Nanobody substitutions against a DUF86 domain-containing protein

The target is a DUF86 domain-containing protein from a Gemmatimonadota bacterium, and its sequence is: MGADFSNLLLELDQLESELEAIRVVVDEGQEMYAAAPTAREAALRHLEMAMRHVLDSAWSLIEESQWEEPEDGLDAIEILAEEDVLPGPLAVSLIGLAEYATEHGESAGWDADAEESYERLSEAVDSLAEYQEYLHQYLKELG
The binder is a nanobody, numbered sequentially from its first residue, and its starting sequence is: QVQLQESGGGLVQPGGSLRLSCAASGTDVGKTAMGWYRQAPGKERELVASILGKNKLWYAESVEGRFTISRDNVKNTLYLQMNSLKPEDTAMYYCRDIRRNSWGQGTQVTVSS

The predicted pose of the binder on its target:
């Protein structure tokens, strides 16, 4: 199988960079996070960028696999779950994170509830790492 | 704006059954990701069952084989059929439109003799 996944792999590399930026903030702990509004705003922007890479990589895999074209980016995540690339709970988490990131990354990030946003970022660290693992494993099985 | 209203909760004996309903407006339950969650006192809210994609069903291990999620696109309603209920199923149950991150107000299920 000589499929060209280079664009997909580039998206996953960029996702890893955003994930690590989020992880640094989460690893400093909830107290430090709550006390640092500039760090909170930056972390939420990293989440927005990470979710864009998730959506773009999902779309790229669907396109290279010649599956039915998604209606939108969130449909792309649902298609990966339908094709058993992702487990259902991971897909649910990623959909919710994408919507959260849109709501708070564009306009309201500076006033987001620190406790809620820390919990969402903590969820994102776990879910983004799982997404990376499932995508890389899937591509390895194709190869 | 999405509005979700749960109903069908109540007090039931162990081994009994209930069917929860979630009437929706402002969204199409047949075209979005939908889920049922529950929250017991002092516990975190947890996903119990979901419908993703065209009909990809998922259930938490604790309810698999006992609960069935379904939807009626004509009535725009999501359902949770709960059979063989156990005291540990006691919780407030919530319907969620996952893509729009919209929640209902919840309906209480209490399983007790």
């Amino acid at each position: 199988m000589g499929a060209d996944f280079s664009n997909l792999l580039l998206e996953l590399d960029q996702l890893e960079s955003e994930l690590e930026a989020i992880r640094v903030v989460v690893d400093e702990g909830q107290e430090m996070y709550a006390a640092a509004p500039t760090a909170r705003e930056a972390a939420l922007r990293h989440l927005e960028m990470a979710m864009r890479h998730v959506l773009d990589s999902a779309w790229s895999l669907i396109e290279e696999s010649q599956w039915e074209e998604p209606e939108d980016g969130l449909d792309a995540i649902e298609i990966l779950a339908e094709e058993d690339v992702l487990p259902g709970p991971l897909a649910v988490s990623l959909i919710g994170l994408a919507e959260y990131a849109t709501e708070h990354g564009e306009s309201a990030g500076w006033d987001a509830d620190a406790e809620e946003s820390y919990e969402r970022l903590s969820e994102a660290v776990d879910s983004l790492a799982e997404y990376q693992e499932y995508l890389h494993q899937y591509l390895k099985e194709l190869g | 704006q999405v509005q979700l209203q749960e109903s069908g909760g109540g007090l039931v004996q162990p081994g009994g059954s209930l069917r929860l309903s979630c009437a929706a407006s402002g969204t199409d339950v047949g075209k979005t990701a939908m889920g049922w969650y529950r929250q017991a006192p002092g516990k975190e809210r947890e996903l119990v069952a979901s419908i993703l994609g065209k009909n990809k069903l998922w259930y938490a291990e604790s309810v698999e084989g006992r609960f069935t999620i379904s939807r009626d696109n004509v009535k725009n309603t999501l359902y949770l059929q709960m059979n063989s209920l156990k005291p540990e199923d006691t919780a407030m149950y919530y319907c969620r439109d996952i893509r729009r991150n919209s929640w209902g107000q919840g309906t209480q299920v209490t399983v007790s003799s």
Every structure and every outcome below is computed by a prediction model, and none has been checked by experiment.

With methionine in place of Gly53 and phenylalanine in place of Arg96, the binder likely ranks below the current lead, which is the starting design. Gly53 sits in CDR2, where its backbone hydrogen-bonds to target Glu78. Arg96, in CDR3, lies near target Arg120, a pairing of like charges. The mutant's contacts cannot be read with confidence. Methionine's greasy bulk may suit the Gly53 position poorly, but the two effects cannot be separated. The lead is unchanged.

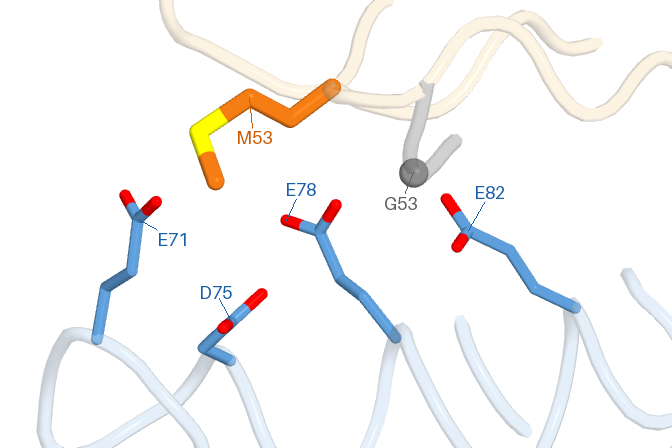
Close-up of methionine (orange) in place of Gly53 (gray), near target Glu71, Asp75, Glu78 and Glu82 (blue), in a mutant predicted to associate less readily than the current lead. These views use one predicted model apiece and draw its polar contacts as dashes; the text goes by what most predictions agree on, which may be fewer bonds.

Glutamate in place of Ser50, together with isoleucine in place of Arg99, may render the binder far less potent at binding the target than the current lead. Ser50, in CDR2, only grazes target Val92. Arg99, in CDR3, forms salt bridges with target Asp72 and Glu78 and packs against Leu74. The new contacts are uncertain. The pair adds a negative charge and removes a positive one facing an acidic surface, which plausibly hurts. The starting design remains the lead.

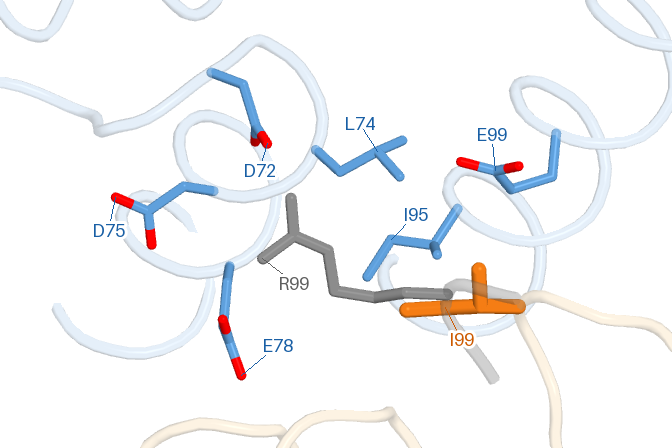
Close-up of isoleucine in place of Arg99, near target Asp72, Leu74, Asp75, Glu78, Ile95 and Glu99, in a mutant predicted to associate far less readily than the current lead.

Under the mutant with glycine in place of Ser50 and valine in place of Ile98, interaction with the target is predicted to be disfavoured. Ile98, in CDR3, packs against target Val92 and Ile95, while Ser50 has its slight touch on Val92. No reliable new contacts emerge. Valine is smaller than isoleucine and may fill the space less well, though glycine could equally be responsible. Neither substitution is kept.

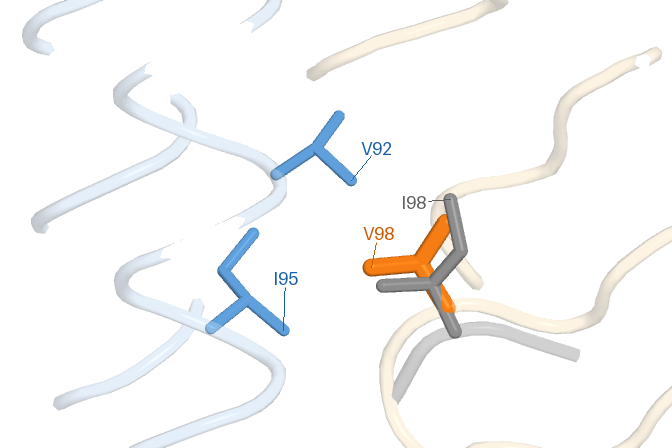
Close-up of valine in place of Ile98, near target Val92 and Ile95, in a mutant predicted to associate less readily than the current lead.

If alanine in place of Ser50 and asparagine in place of Lys56 were made together, binding to the target would probably be badly compromised. Lys56, in CDR2, forms a salt bridge with target Asp84. The mutant's own interface is not clearly resolved. Asparagine carries no charge, so loss of that salt bridge is a reasonable suspect, but the change at Ser50 is not isolated here. The lead stays as it was.

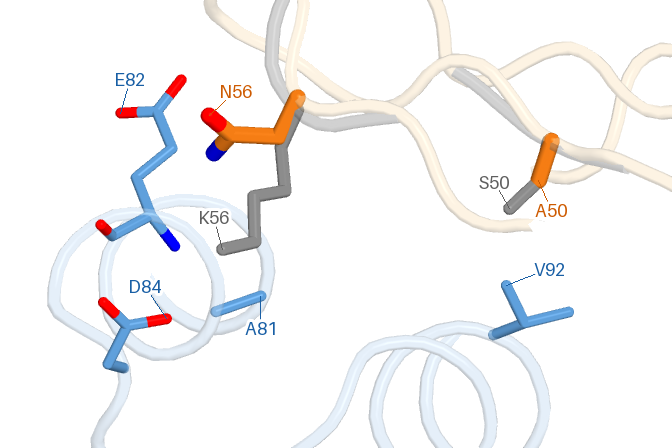
Close-up of asparagine in place of Lys56 and alanine in place of Ser50, laid onto the earlier design's pose near target Ala81, Glu82, Asp84 and Val92, in a mutant predicted to associate far less readily than the current lead.

With tyrosine in place of Arg99, the binder likely ranks far below the current lead. Arg99 holds salt bridges to target Asp72 and Glu78 and packs on Leu74. Tyrosine is neutral and cannot replace those charge pairs, which may account for the loss in this background, although its actual contacts are not predicted confidently. Arg99 is retained.

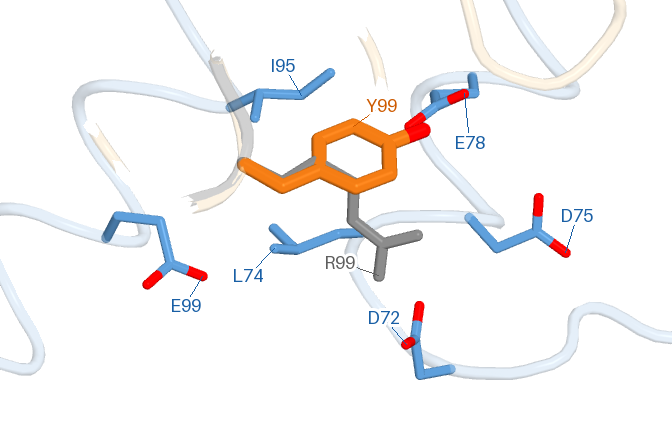
Close-up of tyrosine in place of Arg99, laid onto the earlier design's pose near target Asp72, Leu74, Asp75, Glu78, Ile95 and Glu99, in a mutant predicted to associate far less readily than the current lead.

Tyrosine in place of Leu52, combined with tyrosine in place of Trp58, may render the binder less potent at binding the target than the current lead. Both residues are in CDR2: Leu52 packs on target Gly88 and Val92, and Trp58 on Pro89. How the two tyrosines would sit is unclear. They bring polar hydroxyls to positions held by purely hydrophobic or largely aromatic contacts, a possible mismatch, but the blame cannot be divided. The starting design is still the lead.

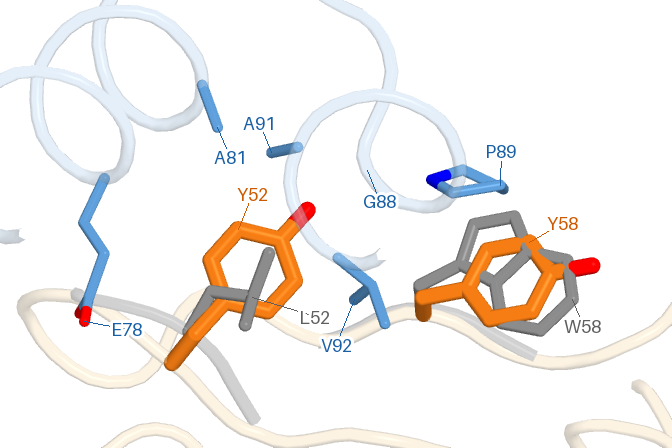
Close-up of tyrosine in place of both Leu52 and Trp58, laid onto the earlier design's pose near target Glu78, Ala81, Gly88, Pro89, Ala91 and Val92, in a mutant predicted to associate less readily than the current lead.

Under the mutant with arginine in place of Lys54, interaction with the target is predicted to be strongly favoured. Lys54, in CDR2, has only a backbone hydrogen bond to target Glu82. Arg54 forms salt bridges with Glu68, Asp75 and Glu82, makes a backbone hydrogen bond to Glu78, and packs on Glu78 and Ile79. Its positive side chain probably suits this acidic cluster. Nearby, Leu52 moves its packing from Gly88 and Val92 to Glu78, and Arg99 gives up its salt bridge with Glu78. This single substitution becomes the new lead.

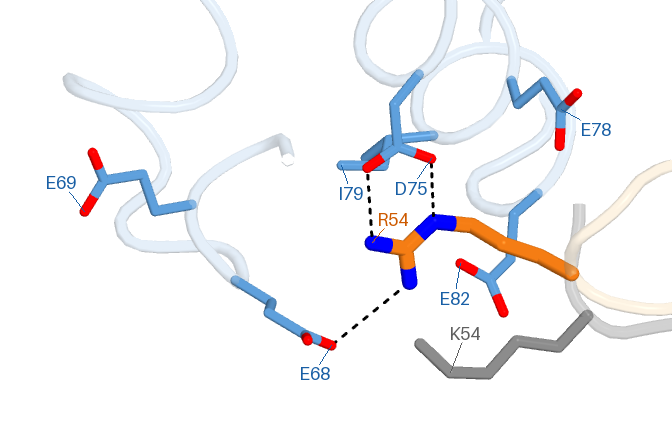
Close-up of arginine in place of Lys54, near target Glu68, Glu69, Asp75, Glu78, Ile79 and Glu82, in a mutant predicted to associate far more readily than the earlier lead.

If alanine in place of Ser50 were made on this Arg54 background, binding to the target would probably be badly compromised. Ser50 has a marginal contact with target Val92, and Ala50 has the same one. The listed contacts therefore do not explain so large a drop. Alanine does lack serine's hydroxyl, but the prediction shows no target contact lost with it. Ser50 stays.

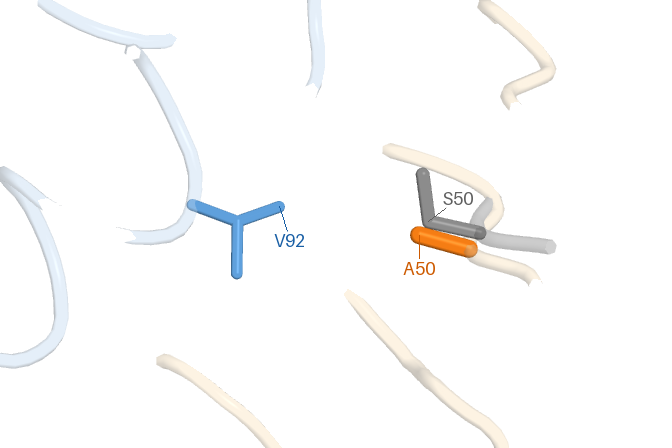
Close-up of alanine in place of Ser50, near target Val92, in a mutant predicted to associate far less readily than the current lead.

With tryptophan in place of Leu52 and lysine in place of Arg54, the binder likely ranks far below the current lead. Leu52 now packs on target Glu78, and Arg54 provides the salt bridges to Glu68, Asp75 and Glu82. The mutant's replacements for these contacts are not settled. The earlier exchange of lysine for arginine, made alone, suggests that returning to lysine is costly; what tryptophan adds to the loss remains unknown. Leu52 and Arg54 are kept.

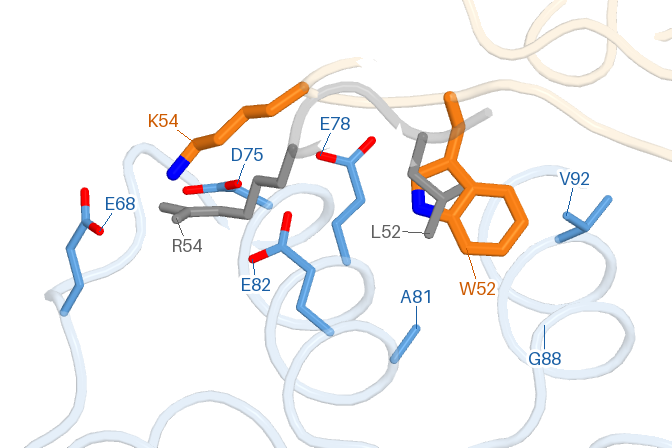
Close-up of tryptophan in place of Leu52 and lysine in place of Arg54, near target Glu68, Asp75, Glu78, Ala81, Glu82, Gly88 and Val92, in a mutant predicted to associate far less readily than the current lead.

Leucine in place of Arg99 may render the binder far less potent at binding the target than the current lead. In this lead Arg99 forms a salt bridge with target Asp72 and packs on Leu74 and Ile95. Leu99 packs on Ile95 and Glu99 instead. Leucine can offer neither charge nor a hydrogen bond, so the position probably loses its polar anchor. Arg99 holds its place.

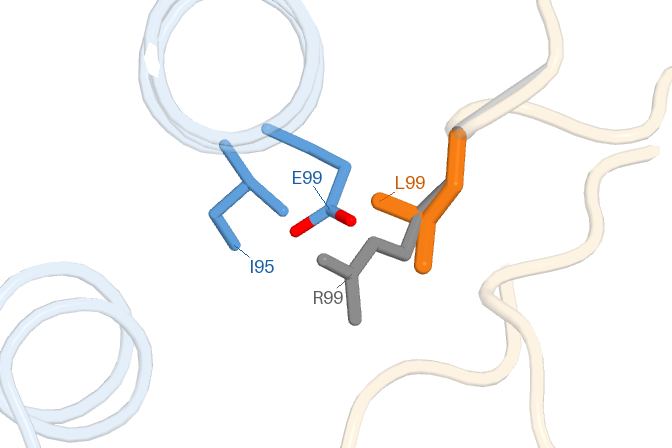
Close-up of leucine in place of Arg99, with the old binder laid onto the new pose near target Ile95 and Glu99, in a mutant predicted to associate far less readily than the current lead.

Under the mutant with tyrosine in place of Arg99, now made alongside Arg54, interaction with the target is predicted to be favoured. Arg99's salt bridge with target Asp72 goes, but Tyr99 keeps the packing on Leu74 and Ile95 and gains a hydrogen bond to Glu78. The same substitution is predicted to be harmful in the starting design. Perhaps Arg54 now supplies enough positive charge for a neutral aromatic residue to serve here. Tyr99 joins Arg54 in the new lead.

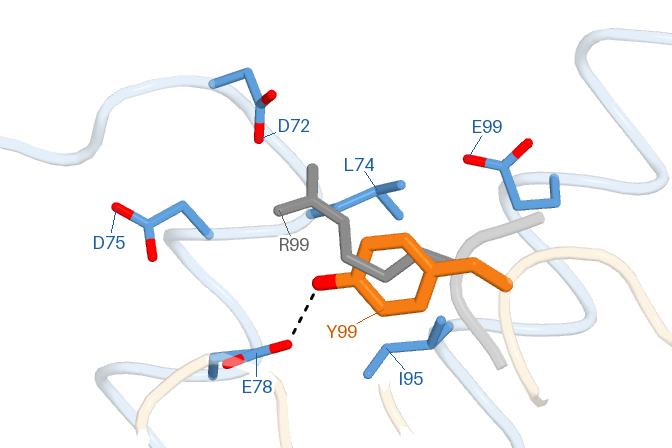
Close-up of tyrosine in place of Arg99, near target Asp72, Leu74, Asp75, Glu78, Ile95 and Glu99, in a mutant predicted to associate more readily than the earlier lead.

If serine in place of Thr32 and histidine in place of Ile98 were made, binding to the target would probably be improved. Residue 32, in CDR1, has no steady target contact before or after. His98 still packs on target Val92 and Ile95, as Ile98 does. Elsewhere, binder Asn101 gains packing on Gly96 and a hydrogen bond to its backbone, while Leu47 loses its packing on Val92. The new polar contact may help, but the two substitutions are not yet separated. Both enter the lead.

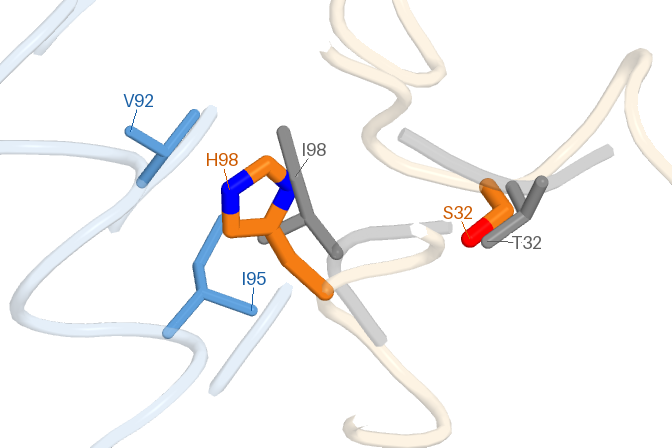
Close-up of histidine in place of Ile98 and serine in place of Thr32, near target Val92 and Ile95, in a mutant predicted to associate more readily than the earlier lead.

With isoleucine in place of His98, the binder likely ranks below the current lead. Packing on target Val92 and Ile95 survives, and Leu47 regains Val92. However, Asn101 loses both its contacts with Gly96, and Tyr99 loses its packing on Glu78. Because Ser32 is unchanged, this comparison isolates residue 98: histidine is favoured over isoleucine here, perhaps because its more polar ring suits the arrangement that lets Asn101 engage. His98 is retained.

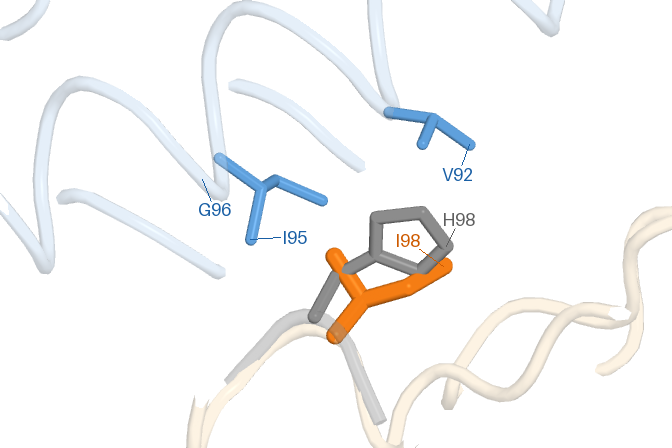
Close-up of isoleucine in place of His98, near target Val92, Ile95 and Gly96, in a mutant predicted to associate less readily than the current lead.

Asparagine in place of Leu52 may render the binder far less potent at binding the target than the current lead. Leu52 packs on target Glu78, presumably against the carbon portion of that side chain. Asparagine is shorter and polar, so it probably makes a poor substitute for this packing, although its modelled position is too uncertain to confirm that. Leu52 remains.

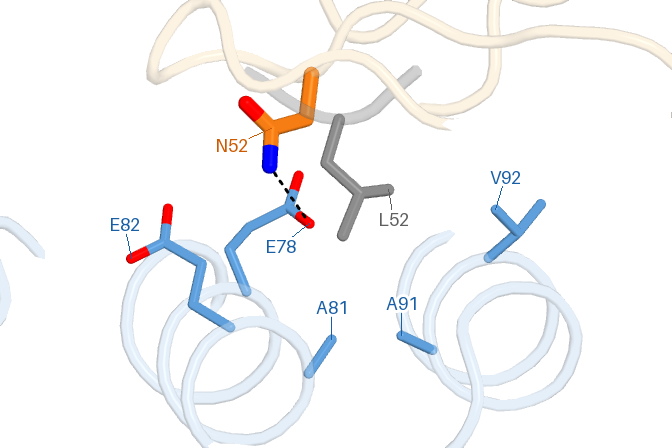
Close-up of asparagine in place of Leu52, near target Glu78, Ala81, Glu82, Ala91 and Val92, in a mutant predicted to associate far less readily than the current lead.

Under the mutant with phenylalanine in place of Tyr99, interaction with the target is predicted to be strongly disfavoured. Tyr99 packs on target Leu74, Glu78 and Ile95 and hydrogen-bonds to Glu78. Phe99 packs only on Leu74 and Glu99, and Asn101 loses its contacts with Gly96; a new contact between binder Ala33 and Ile95 does not make up the difference. Phenylalanine keeps the ring but lacks the hydroxyl, so the missing hydrogen bond is a likely contributor. Tyr99 stays.

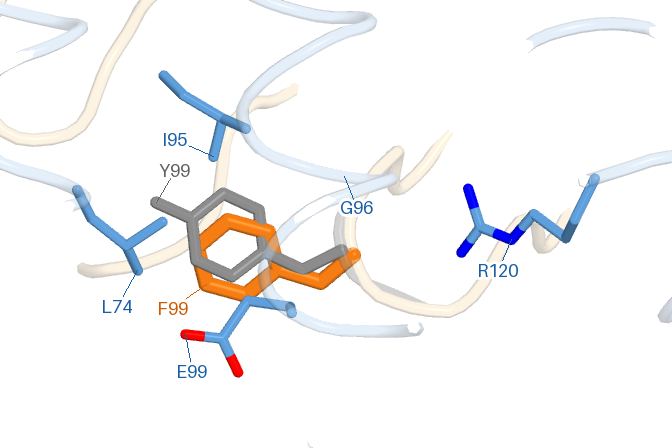
Close-up of phenylalanine in place of Tyr99, with the old binder laid onto the new pose near target Leu74, Ile95, Gly96, Glu99 and Arg120, in a mutant predicted to associate far less readily than the current lead.

If asparagine in place of Gly53 and lysine in place of Arg96 were made, binding to the target would probably be improved. Asn53 preserves the backbone hydrogen bond to target Glu78, and Lys96 remains a like charge close to Arg120. These contacts do not explain the gain, nor can it be assigned to either substitution. Both are carried into the lead.

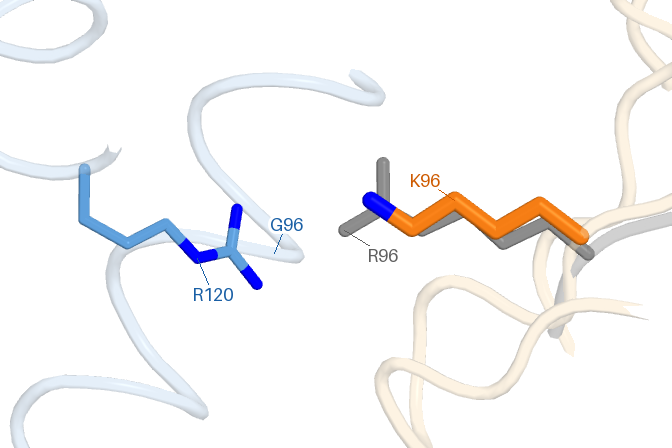
Close-up of lysine in place of Arg96, near target Gly96 and Arg120, in a mutant predicted to associate more readily than the earlier lead.

This last mutant is the best overall, and is predicted to bind far better than the starting design. It carries Ser32, Asn53, Arg54, Lys96, His98 and Tyr99, and its sequence is: QVQLQESGGGLVQPGGSLRLSCAASGTDVGKSAMGWYRQAPGKERELVASILNRNKLWYAESVEGRFTISRDNVKNTLYLQMNSLKPEDTAMYYCKDHYRNSWGQGTQVTVSS

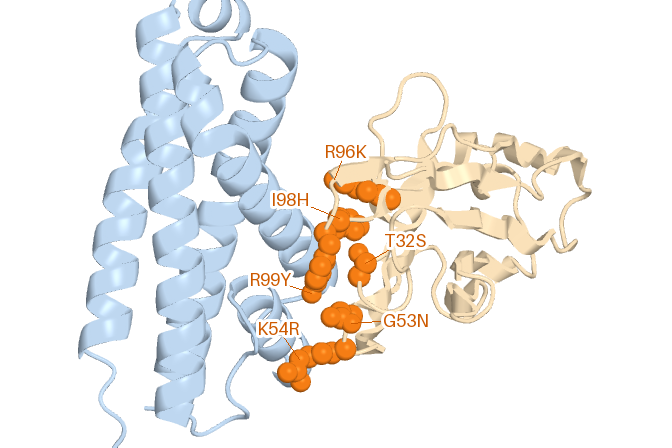
The whole final complex, with the target in pale blue, the binder in pale orange, and the side chains that differ from the start shown as orange spheres.

What does this target want from a binder? Above all, the predictions favor a positive charge at position 54, where arginine meets target Glu68, Asp75 and Glu82. Lysine there is predicted to be much weaker. Lys56 is worth keeping for its salt bridge with Asp84, though its removal is tested only alongside a change at Ser50.

Position 99 favors an aromatic ring with a hydroxyl once Arg54 is present: tyrosine packs on Leu74, Glu78 and Ile95 and hydrogen-bonds to Glu78. Leucine and phenylalanine are best avoided there. Without Arg54, arginine is preferred to tyrosine, so the background matters.

Leucine suits position 52, and asparagine does not. Tyrosine and tryptophan also accompany losses at 52, but never alone. Trp58 packs on Gly88 and Pro89 and is a sensible residue to keep, with the same caution about its one paired test. Histidine is favored over isoleucine at 98, beside Val92, and Asn101 should be left free to reach Gly96 and Arg120.

Ser50 deserves respect despite its slight contact, since alanine alone is predicted to be very costly. At 53 and 96, asparagine with lysine is favored, while methionine with phenylalanine is not; which member of each pair matters remains open.